# Side-chain swaps in an antibody Fv against a Caulobacteraceae chemotaxis protein

The target was a chemotaxis protein from Caulobacteraceae.

Target sequence: MLSRSRTLLTAVSDELAEIRAQVDELSGLTSELMGYCPPEKLSGVMARIQDFDLLIQRLDGLSGLSAALGAGVPMDTALQVLTLTDQSNRLSPGATQASADKASGDLMLFD

Starting Fv, numbered sequentially along each chain: VH: QVQLVQSGAEVKKPGASVKVSCKAFGYIFTTYNIHWVRQAPGQGLEWVGWINPKSGETNYAQKFQGRVTMTRDTSISTAYMELSRLRSDDTAVYYCAKGRKLFNKFDIWGQGTMVTVSS VL: DIQMTQSPSSVSASVGDRVTIACRASESVQMSLNWYQQRPGKAPQLLIYAALLLGSGVPSRFSGSGSGTDFTLTINSLQPEDFATYYCQQSGSYPFTFGGGTKLEIK

Structure prediction before any mutation:
């Protein structure tokens, strides 16, 4: 049971890393197309560029977290791989209490 | 934390080769290209090329084509740059850097490896 | 190869000053320009990418502007840790090339 759950978490980490790599490749296309952007639309495009970077950081965070859990790292230590404050908050306070304190019907995490 | 740790300083004679290593920590090594950039003493920065750690594909600046070989070992999350037929003007600090496809920014750099080529 | 020219090559300034560093490309690189800070004896660190956007964790006193061939890095209200060498890098075409650097020294 624990081994199957850790194996799944490792596989989820690999899938998230692959998705992030695809997002990074698509962001490279945006860099190529910037030269055709009309000046009046440039500020809107730059805001979308920042969305790509944030999305990539979120995916890296989830992939790193899933990898740590798959390797058997304790939950509180594994959560420290998250670098984005909003992401850490979403996954830690209410979610950690729900995961750590309860044997609910949701995701069963150890310790 | 994400970091790149490089091998130690090297002293070489002209005509020799040098192989510098760059070990990645804190991220999945195969998901980002590794770039190599050098800096001669008191000079600016010069891009050497990149390697894709997943595929092994490389891209070298024309200036180094034929003298540089970039490789990696994914089992130890390590990239390598070998420069052959060294000349005195190859004396430089050699950096590895993690590259992003988004504007090809280099967001994490190794500490650098000094390579001295002297007669 | 696209030549990147930085000016000035050095500048002396005091804590609290506003400093502007210029970077010019020999042909258009559009928005594909990045800025790096290198403290003495250390590796470069990313400051600005896409000419305008702050790198992760970079203080807002740093800003970038420009497009095409002419770019500017501005540091508002210099801090002691800002005394370093600054490099621009074009990433619009291979080989990627860097400016010659601008050394910012304390007056």
């Amino acid at each position: 049971m624990l081994s199957r759950s850790r194996t799944l978490l490792t596989a989820v980490s690999d899938e998230l890393a692959e998705i992030r790599a695809q997002v990074d490749e698509l962001s490279g296309l945006t860099s190529e197309l910037m030269g055709y952007c009309p000046p009046e639309k440039l500020s809107g495009v730059m805001a979308r560029i920042q969305d790509f970077d944030l999305l990539i950081q979120r995916l890296d965070g989830l992939s790193g977290l899933s990898a740590a859990l798959g390797a058997g790292v304790p939950m509180d230590t594994a959560l420290q791989v998250l670098t984005l404050t909003d992401q850490s908050n979403r996954l830690s306070p209410g979610a950690t209490q729900a995961s750590a304190d309860k044997a609910s019907g949701d995701l069963m995490l150890f310790d | 934390q994400v970091q790149l740790v490089q091998s130690g300083a090297e002293v070489k004679k002209p005509g020799a080769s040098v192989k510098v290593s760059c070990k990645a920590f804190g991220y999945i090594f195969t998901t980002y290209n590794i770039h190599w950039v050098r800096q001669a003493p008191g000079q600016g920065l010069e891009w050497v090329g990149w390697i894709n750690p997943k595929s092994g594909e490389t891209n070298y600046a024309q200036k180094f084509q034929g003298r540089v070989t970039m490789t990696r070992d994914t089992s130890i999350s390590t990239a390598y740059m070998e420069l052959s037929r060294l000349r005195s003007d190859d004396t430089a600090v050699y950096y590895c850097a993690k590259g992003r496809k988004l504007f090809n920014k280099f967001d994490i750099w190794g500490q650098g490896t000094m390579v001295t080529v002297s007669s | 190869d696209i030549q990147m020219t930085q000016s000035p090559s050095s500048v002396s300034a005091s804590v609290g000053d506003r400093v502007t560093i210029a970077c010019r490309a020999s042909e258009s690189v559009q928005m594909s320009l990045n800025w790096y800070q290198q403290r003495p004896g250390k590796a470069p660190q990313l400051l600005i990418y896409a000419a305008l956007l702050l790198g992760s964790g970079v203080p807002s006193r740093f800003s970038g502007s420009g497009s095409g061939t002419d770019f500017t890095l501005t540091i508002n209200s210099l801090q002691p840790e800002d005394f370093a060498t600054y490099y621009c890098q074009q990433s619009g075409s291979y080989p990627f090339t860097f400016g010659g650097g601008t050394k910012l020294e304390i007056k």

All structures were computer models, and all effects on binding were predicted from them rather than measured.

## 1. Heavy-chain L102Q

The predicted outcome of heavy-chain L102Q was a loss of affinity. In the starting design, which served as the first template, Leu102 of CDR-H3 lay against target Ser27 and Ile49. The mutant could not be placed reliably, so its contacts were unknown, but a polar amide was probably a poor partner for the hydrocarbon side chain of Ile49. Leucine was retained.

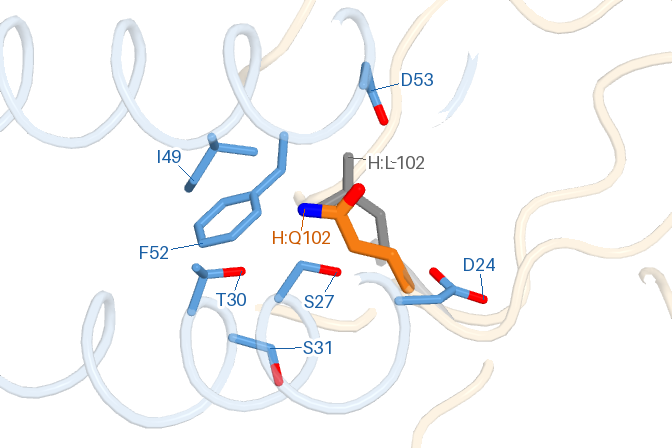
Heavy-chain L102Q, with the old side chain in gray, the new one in orange and target residues, including Ser27 and Ile49, in blue. In every panel, a dashed line is a polar contact in that particular model; some don't hold up in repeat predictions, and the text doesn't count them.

## 2. Light-chain A50V

In terms of predicted binding, light-chain A50V was a step backward from the template. Ala50, in CDR-L2, only grazed target Met46. Valine added two methyl groups, perhaps more than the site could accommodate, although no dependable model of the mutant complex emerged to confirm this. The swap was dropped.

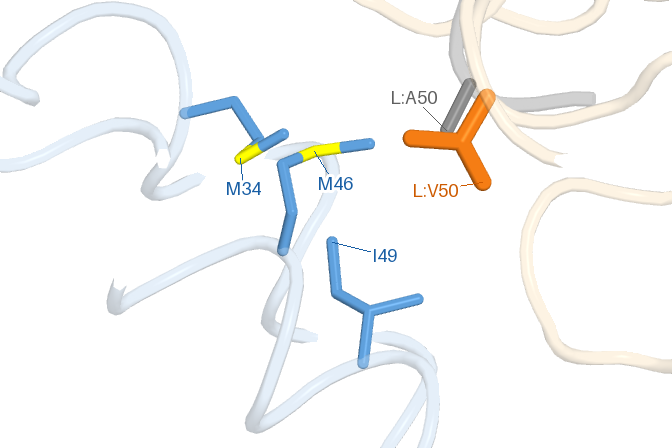
Light-chain A50V beside target Met34, Met46 and Ile49.

## 3. Heavy-chain F103L

The sequence containing heavy-chain F103L was predicted to bind the target more loosely. Phe103 of CDR-H3 rested on target Ser31, Met34 and Ile49, a largely nonpolar patch. The mutant's binding orientation was uncertain, but leucine, though also hydrophobic, may have been too small to cover this surface as the flat ring had. Phenylalanine stayed.

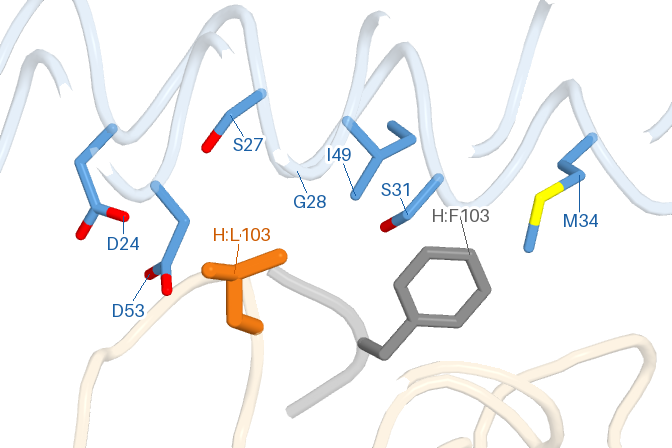
Heavy-chain F103L with target Ser31, Met34 and Ile49.

## 4. Heavy-chain R100H

Once heavy-chain R100H was made, the modelled interaction with the target was strengthened. Arg100 of CDR-H3 had formed salt bridges with target Asp24 and Asp53 and packed against Ile56, whereas histidine only brushed Asp24 and Ile56. Elsewhere, heavy-chain Ile28 gained contact with target Ala17, and light-chain Tyr49 with target Asp53. The more compact side chain may have let these surfaces settle together, outweighing the lost salt bridges. This mutant became the template.

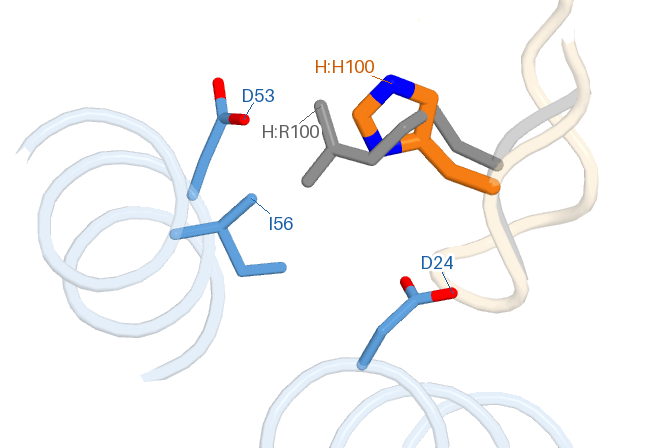
Heavy-chain R100H among target Asp24, Asp53 and Ile56.

## 5. Heavy-chain T31V

Heavy-chain T31V brought a predicted loss of affinity. Thr31 of CDR-H1 touched target Ala17 and Ala21 and hydrogen-bonded to Arg20 through both backbone and side chain. Valine merely packed against Arg20. The backbone bond from heavy-chain Leu102 to target Asp24 also disappeared, as did the contact of light-chain Met31 with target Met34. Since valine resembles threonine in shape, the missing hydroxyl was the likely cause. Threonine was kept.

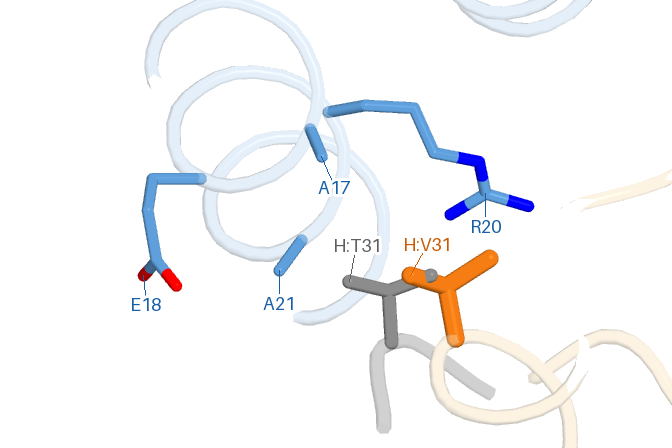
Heavy-chain T31V near target Ala17, Arg20 and Ala21.

## 6. Heavy-chain K101N

For computed binding, heavy-chain K101N was neither a gain nor a loss. Lys101 of CDR-H3 lay along target Asp24 and Glu25, forming a salt bridge with the latter. Asparagine gave up Glu25 but kept the packing and backbone bond to Asp24, and added a further hydrogen bond there. The two polar arrangements appeared roughly equivalent, and the template kept lysine.

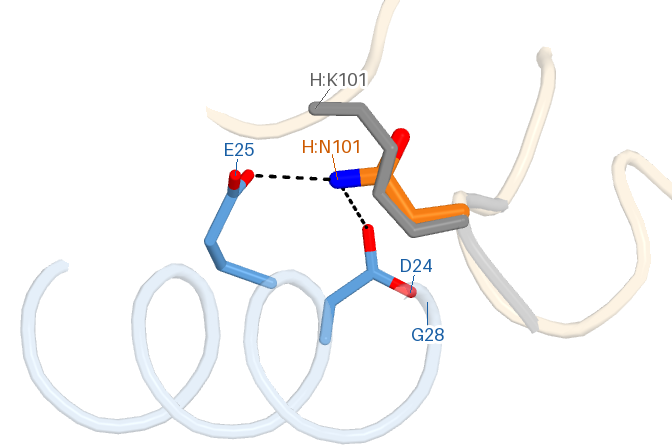
Heavy-chain K101N alongside target Asp24, Glu25 and Gly28.

## 7. Heavy-chain I28T

The mutant carrying heavy-chain I28T was predicted to bind more tightly. At this CDR-H1 position, isoleucine and threonine both packed against target Ala17, so the contacts did not explain the difference. A smaller, more polar residue may simply have suited the surroundings better. The swap joined R100H in the template.

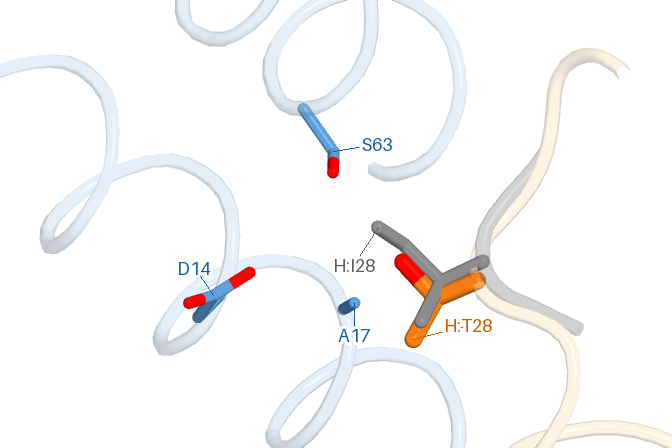
Heavy-chain I28T with target Asp14, Ala17 and Ser63.

## 8. Light-chain L53D

With light-chain L53D in place, the predicted interaction was undermined. Leu53 of CDR-L2 spanned target Met46, Ile49 and Gln50, while aspartate reached only Gln50, to which it hydrogen-bonded. Neither that bond nor new packing between heavy-chain Tyr32 and target Asp60 seemed to repay the loss of hydrophobic contact. The template was unchanged.

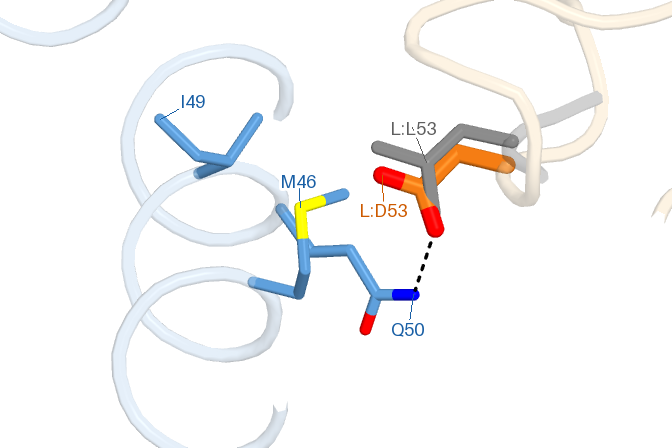
Light-chain L53D beside target Met46, Ile49 and Gln50.

## 9. Heavy-chain T31I

The computed result of heavy-chain T31I was a large loss of affinity. Isoleucine rested against target Arg20 and Ala21 but lacked threonine's hydrogen bonds to Arg20 and its contact with Ala17. As with valine, nonpolar packing in this part of CDR-H1 apparently could not replace a polar link to the arginine. The swap was discarded.

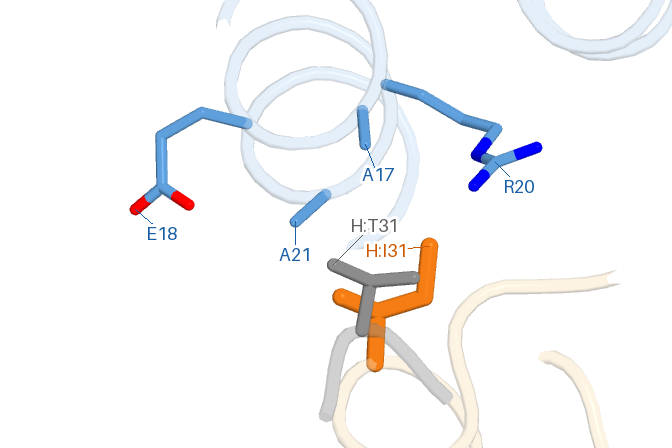
Heavy-chain T31I near target Ala17, Arg20 and Ala21.

## 10. Heavy-chain L102F

In terms of predicted binding, heavy-chain L102F was a long step backward. Phenylalanine reproduced leucine's backbone bond to target Asp24 and its contacts with Ser27, Ile49 and Asp53. However, the Fv shifted on the target, and both heavy-chain Phe103 and light-chain Leu53 lost touch with target Ile49. The larger ring seemed to fit only at its neighbours' expense, and leucine remained.

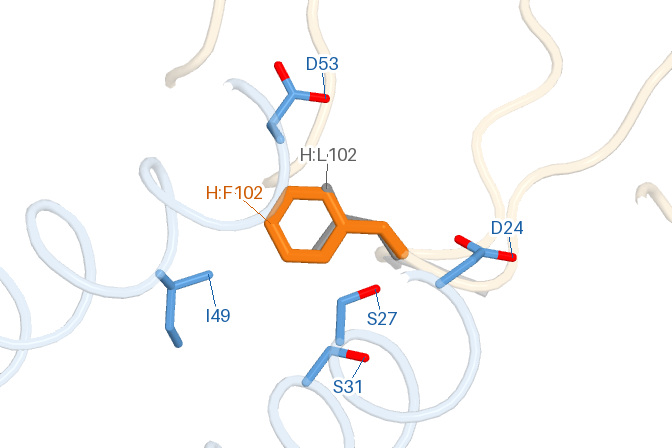
Heavy-chain L102F among target Asp24, Ser27, Ile49 and Asp53.

## 11. Heavy-chain L102Y

The sequence containing heavy-chain L102Y was expected to bind far more loosely than the template. No trustworthy arrangement of the complex was obtained, so the fate of leucine's contacts with target Ser27, Ile49 and Asp53 was unknown. Taken with glutamine and phenylalanine, tyrosine suggested that this site needed a nonpolar side chain of moderate size. It was not carried forward.

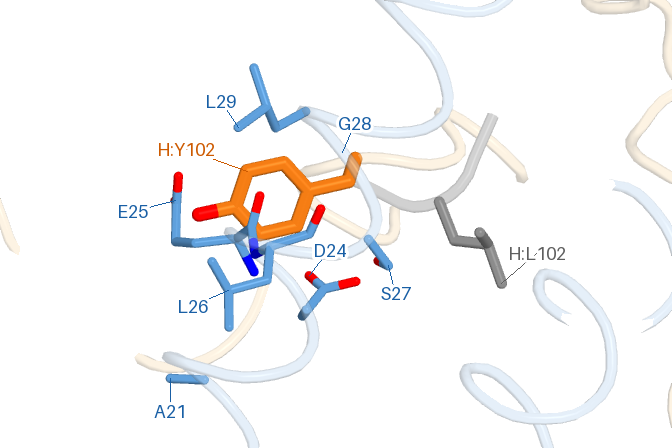
Heavy-chain L102Y, superimposed on the template's pose, with target Asp24, Glu25, Ser27 and Gly28.

## 12. Heavy-chain H100N

Once heavy-chain H100N was introduced, the modelled interaction was severely weakened. Histidine and asparagine each made only marginal contact with target Asp24 and Ile56, which left the result unexplained. The imidazole ring may have supported the shape of CDR-H3 better than either the longer arginine or the smaller amide. Histidine was retained.

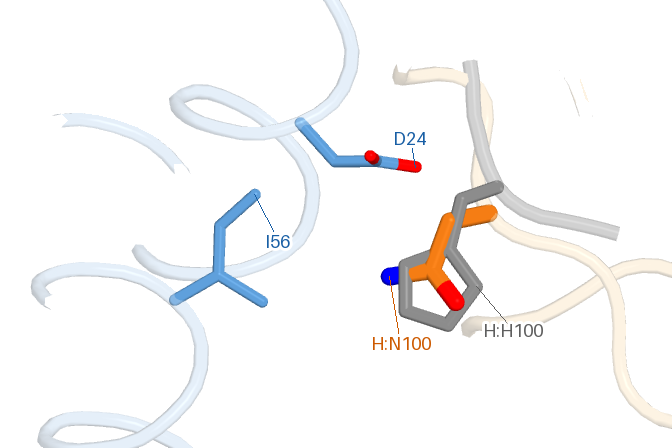
Heavy-chain H100N beside target Asp24 and Ile56.

## 13. Light-chain L53Y

Light-chain L53Y produced essentially no change in predicted affinity. Tyrosine lost leucine's contact with target Ile49, but still lay against Met46 and Gln50 and added a hydrogen bond to the Met46 backbone. Unlike aspartate, it preserved packing on the methionine, which may explain why it was tolerated. The template kept leucine.

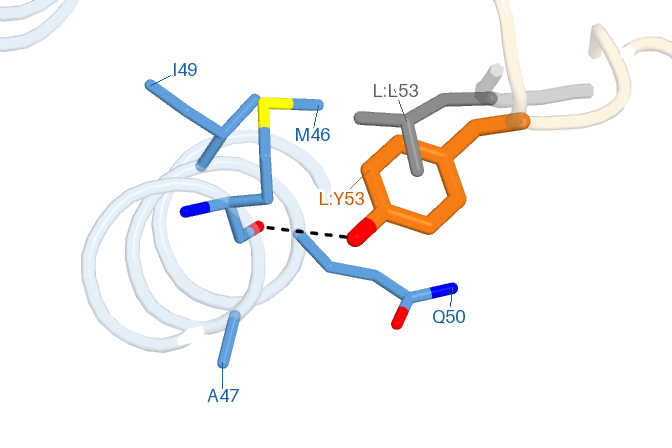
Light-chain L53Y with target Met46, Ile49 and Gln50.

## 14. Heavy-chain Y32F

For computed binding, heavy-chain Y32F was a setback. Tyr32 of CDR-H1 hydrogen-bonded to target Arg20 and Asp60 and also packed against the arginine. Phenylalanine touched both residues but bonded to neither. Because the swap removed only the hydroxyl, that group's link to the two charged residues was probably what mattered. Tyrosine stayed.

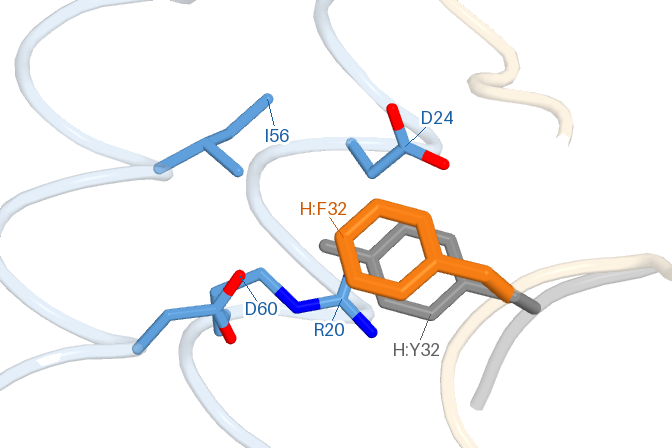
Heavy-chain Y32F near target Arg20 and Asp60.

## 15. Light-chain L53V

The mutant bearing light-chain L53V was predicted to bind much more loosely. The shorter, branched valine retained target Gln50 but no longer reached Met46 or Ile49. Across the residues tried here, contact with Met46 seemed to matter more than hydrophobicity alone, and valine also lacked the hydrogen bond that may have softened the loss for aspartate. Leucine was again retained.

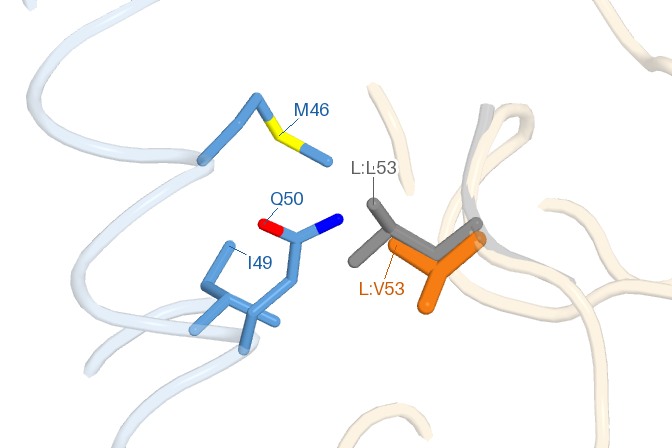
Light-chain L53V beside target Met46, Ile49 and Gln50.

## 16. Heavy-chain T31V

When heavy-chain T31V was made again, now on the template containing I28T, the predicted interaction was badly undermined. This time valine touched only target Ala21, losing Ala17 and the hydrogen bonds to Arg20. Its packing differed from that of the earlier valine mutant, but the same bonds were missing, which again implicated the threonine hydroxyl. The swap was set aside.

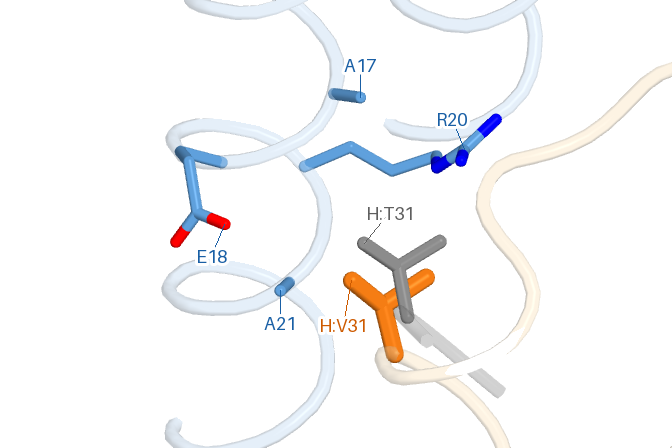
Heavy-chain T31V with target Ala17, Glu18, Arg20 and Ala21.

## 17. Light-chain M31Y

The predicted outcome of light-chain M31Y was a gain of affinity. At this CDR-L1 position, both residues lay against target Met34, Leu42 and Met46, while elsewhere heavy-chain Tyr32 gained packing on target Asp60. With the local partners unchanged, the cause was uncertain, but a broad, rigid ring may have covered this hydrophobic patch better than flexible methionine. The swap entered the template.

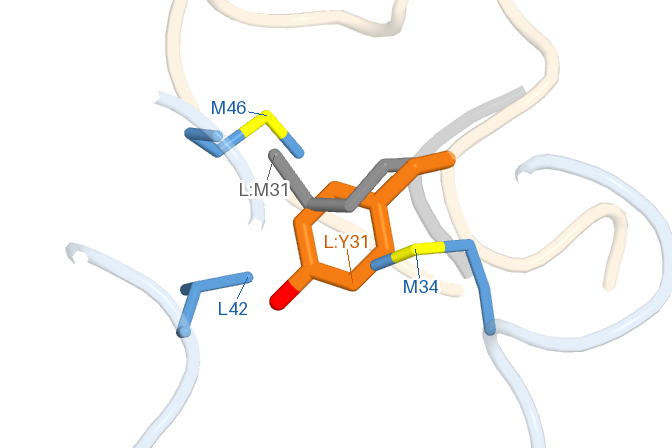
Light-chain M31Y among target Met34, Leu42 and Met46.

## The final design and the target's preferences

The best design combined heavy-chain I28T and R100H with light-chain M31Y. Its predicted binding was far better than that of the starting Fv, and its interface was modelled with confidence.

Final sequence: VH: QVQLVQSGAEVKKPGASVKVSCKAFGYTFTTYNIHWVRQAPGQGLEWVGWINPKSGETNYAQKFQGRVTMTRDTSISTAYMELSRLRSDDTAVYYCAKGHKLFNKFDIWGQGTMVTVSS VL: DIQMTQSPSSVSASVGDRVTIACRASESVQYSLNWYQQRPGKAPQLLIYAALLLGSGVPSRFSGSGSGTDFTLTINSLQPEDFATYYCQQSGSYPFTFGGGTKLEIK

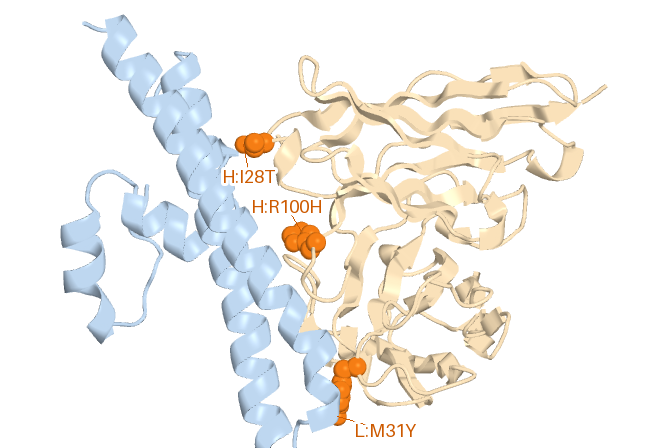
The whole final complex, with the target in pale blue, the binder in pale orange and the side chains that differ from the start as orange spheres.

On the nonpolar surface formed by target Met34, Leu42, Met46 and Ile49, the predictions favored side chains of well-matched size. Aromatic rings were preferred at heavy-chain 103 and light-chain 31, leucine at heavy-chain 102, and alanine over valine at light-chain 50. Light-chain 53 did best with a residue able to reach target Met46, either leucine or tyrosine.

On the polar surface, the predictions favored the hydroxyls of heavy-chain Thr31 and Tyr32, which together engaged target Arg20 and Asp60, along with threonine at heavy-chain 28. Charge pairing was less decisive, since histidine outperformed arginine at heavy-chain 100 and asparagine roughly matched lysine at 101. The salt bridges from heavy-chain Lys54 and Lys105 to target Glu18 and Asp53, respectively, persisted but were not tested.

In the heavy chain, the models argued against removing either of the hydroxyls at 31 and 32, placing asparagine at 100, or putting glutamine or an aromatic ring at 102. In the light chain, they disfavored a short side chain at 53, whether charged or nonpolar.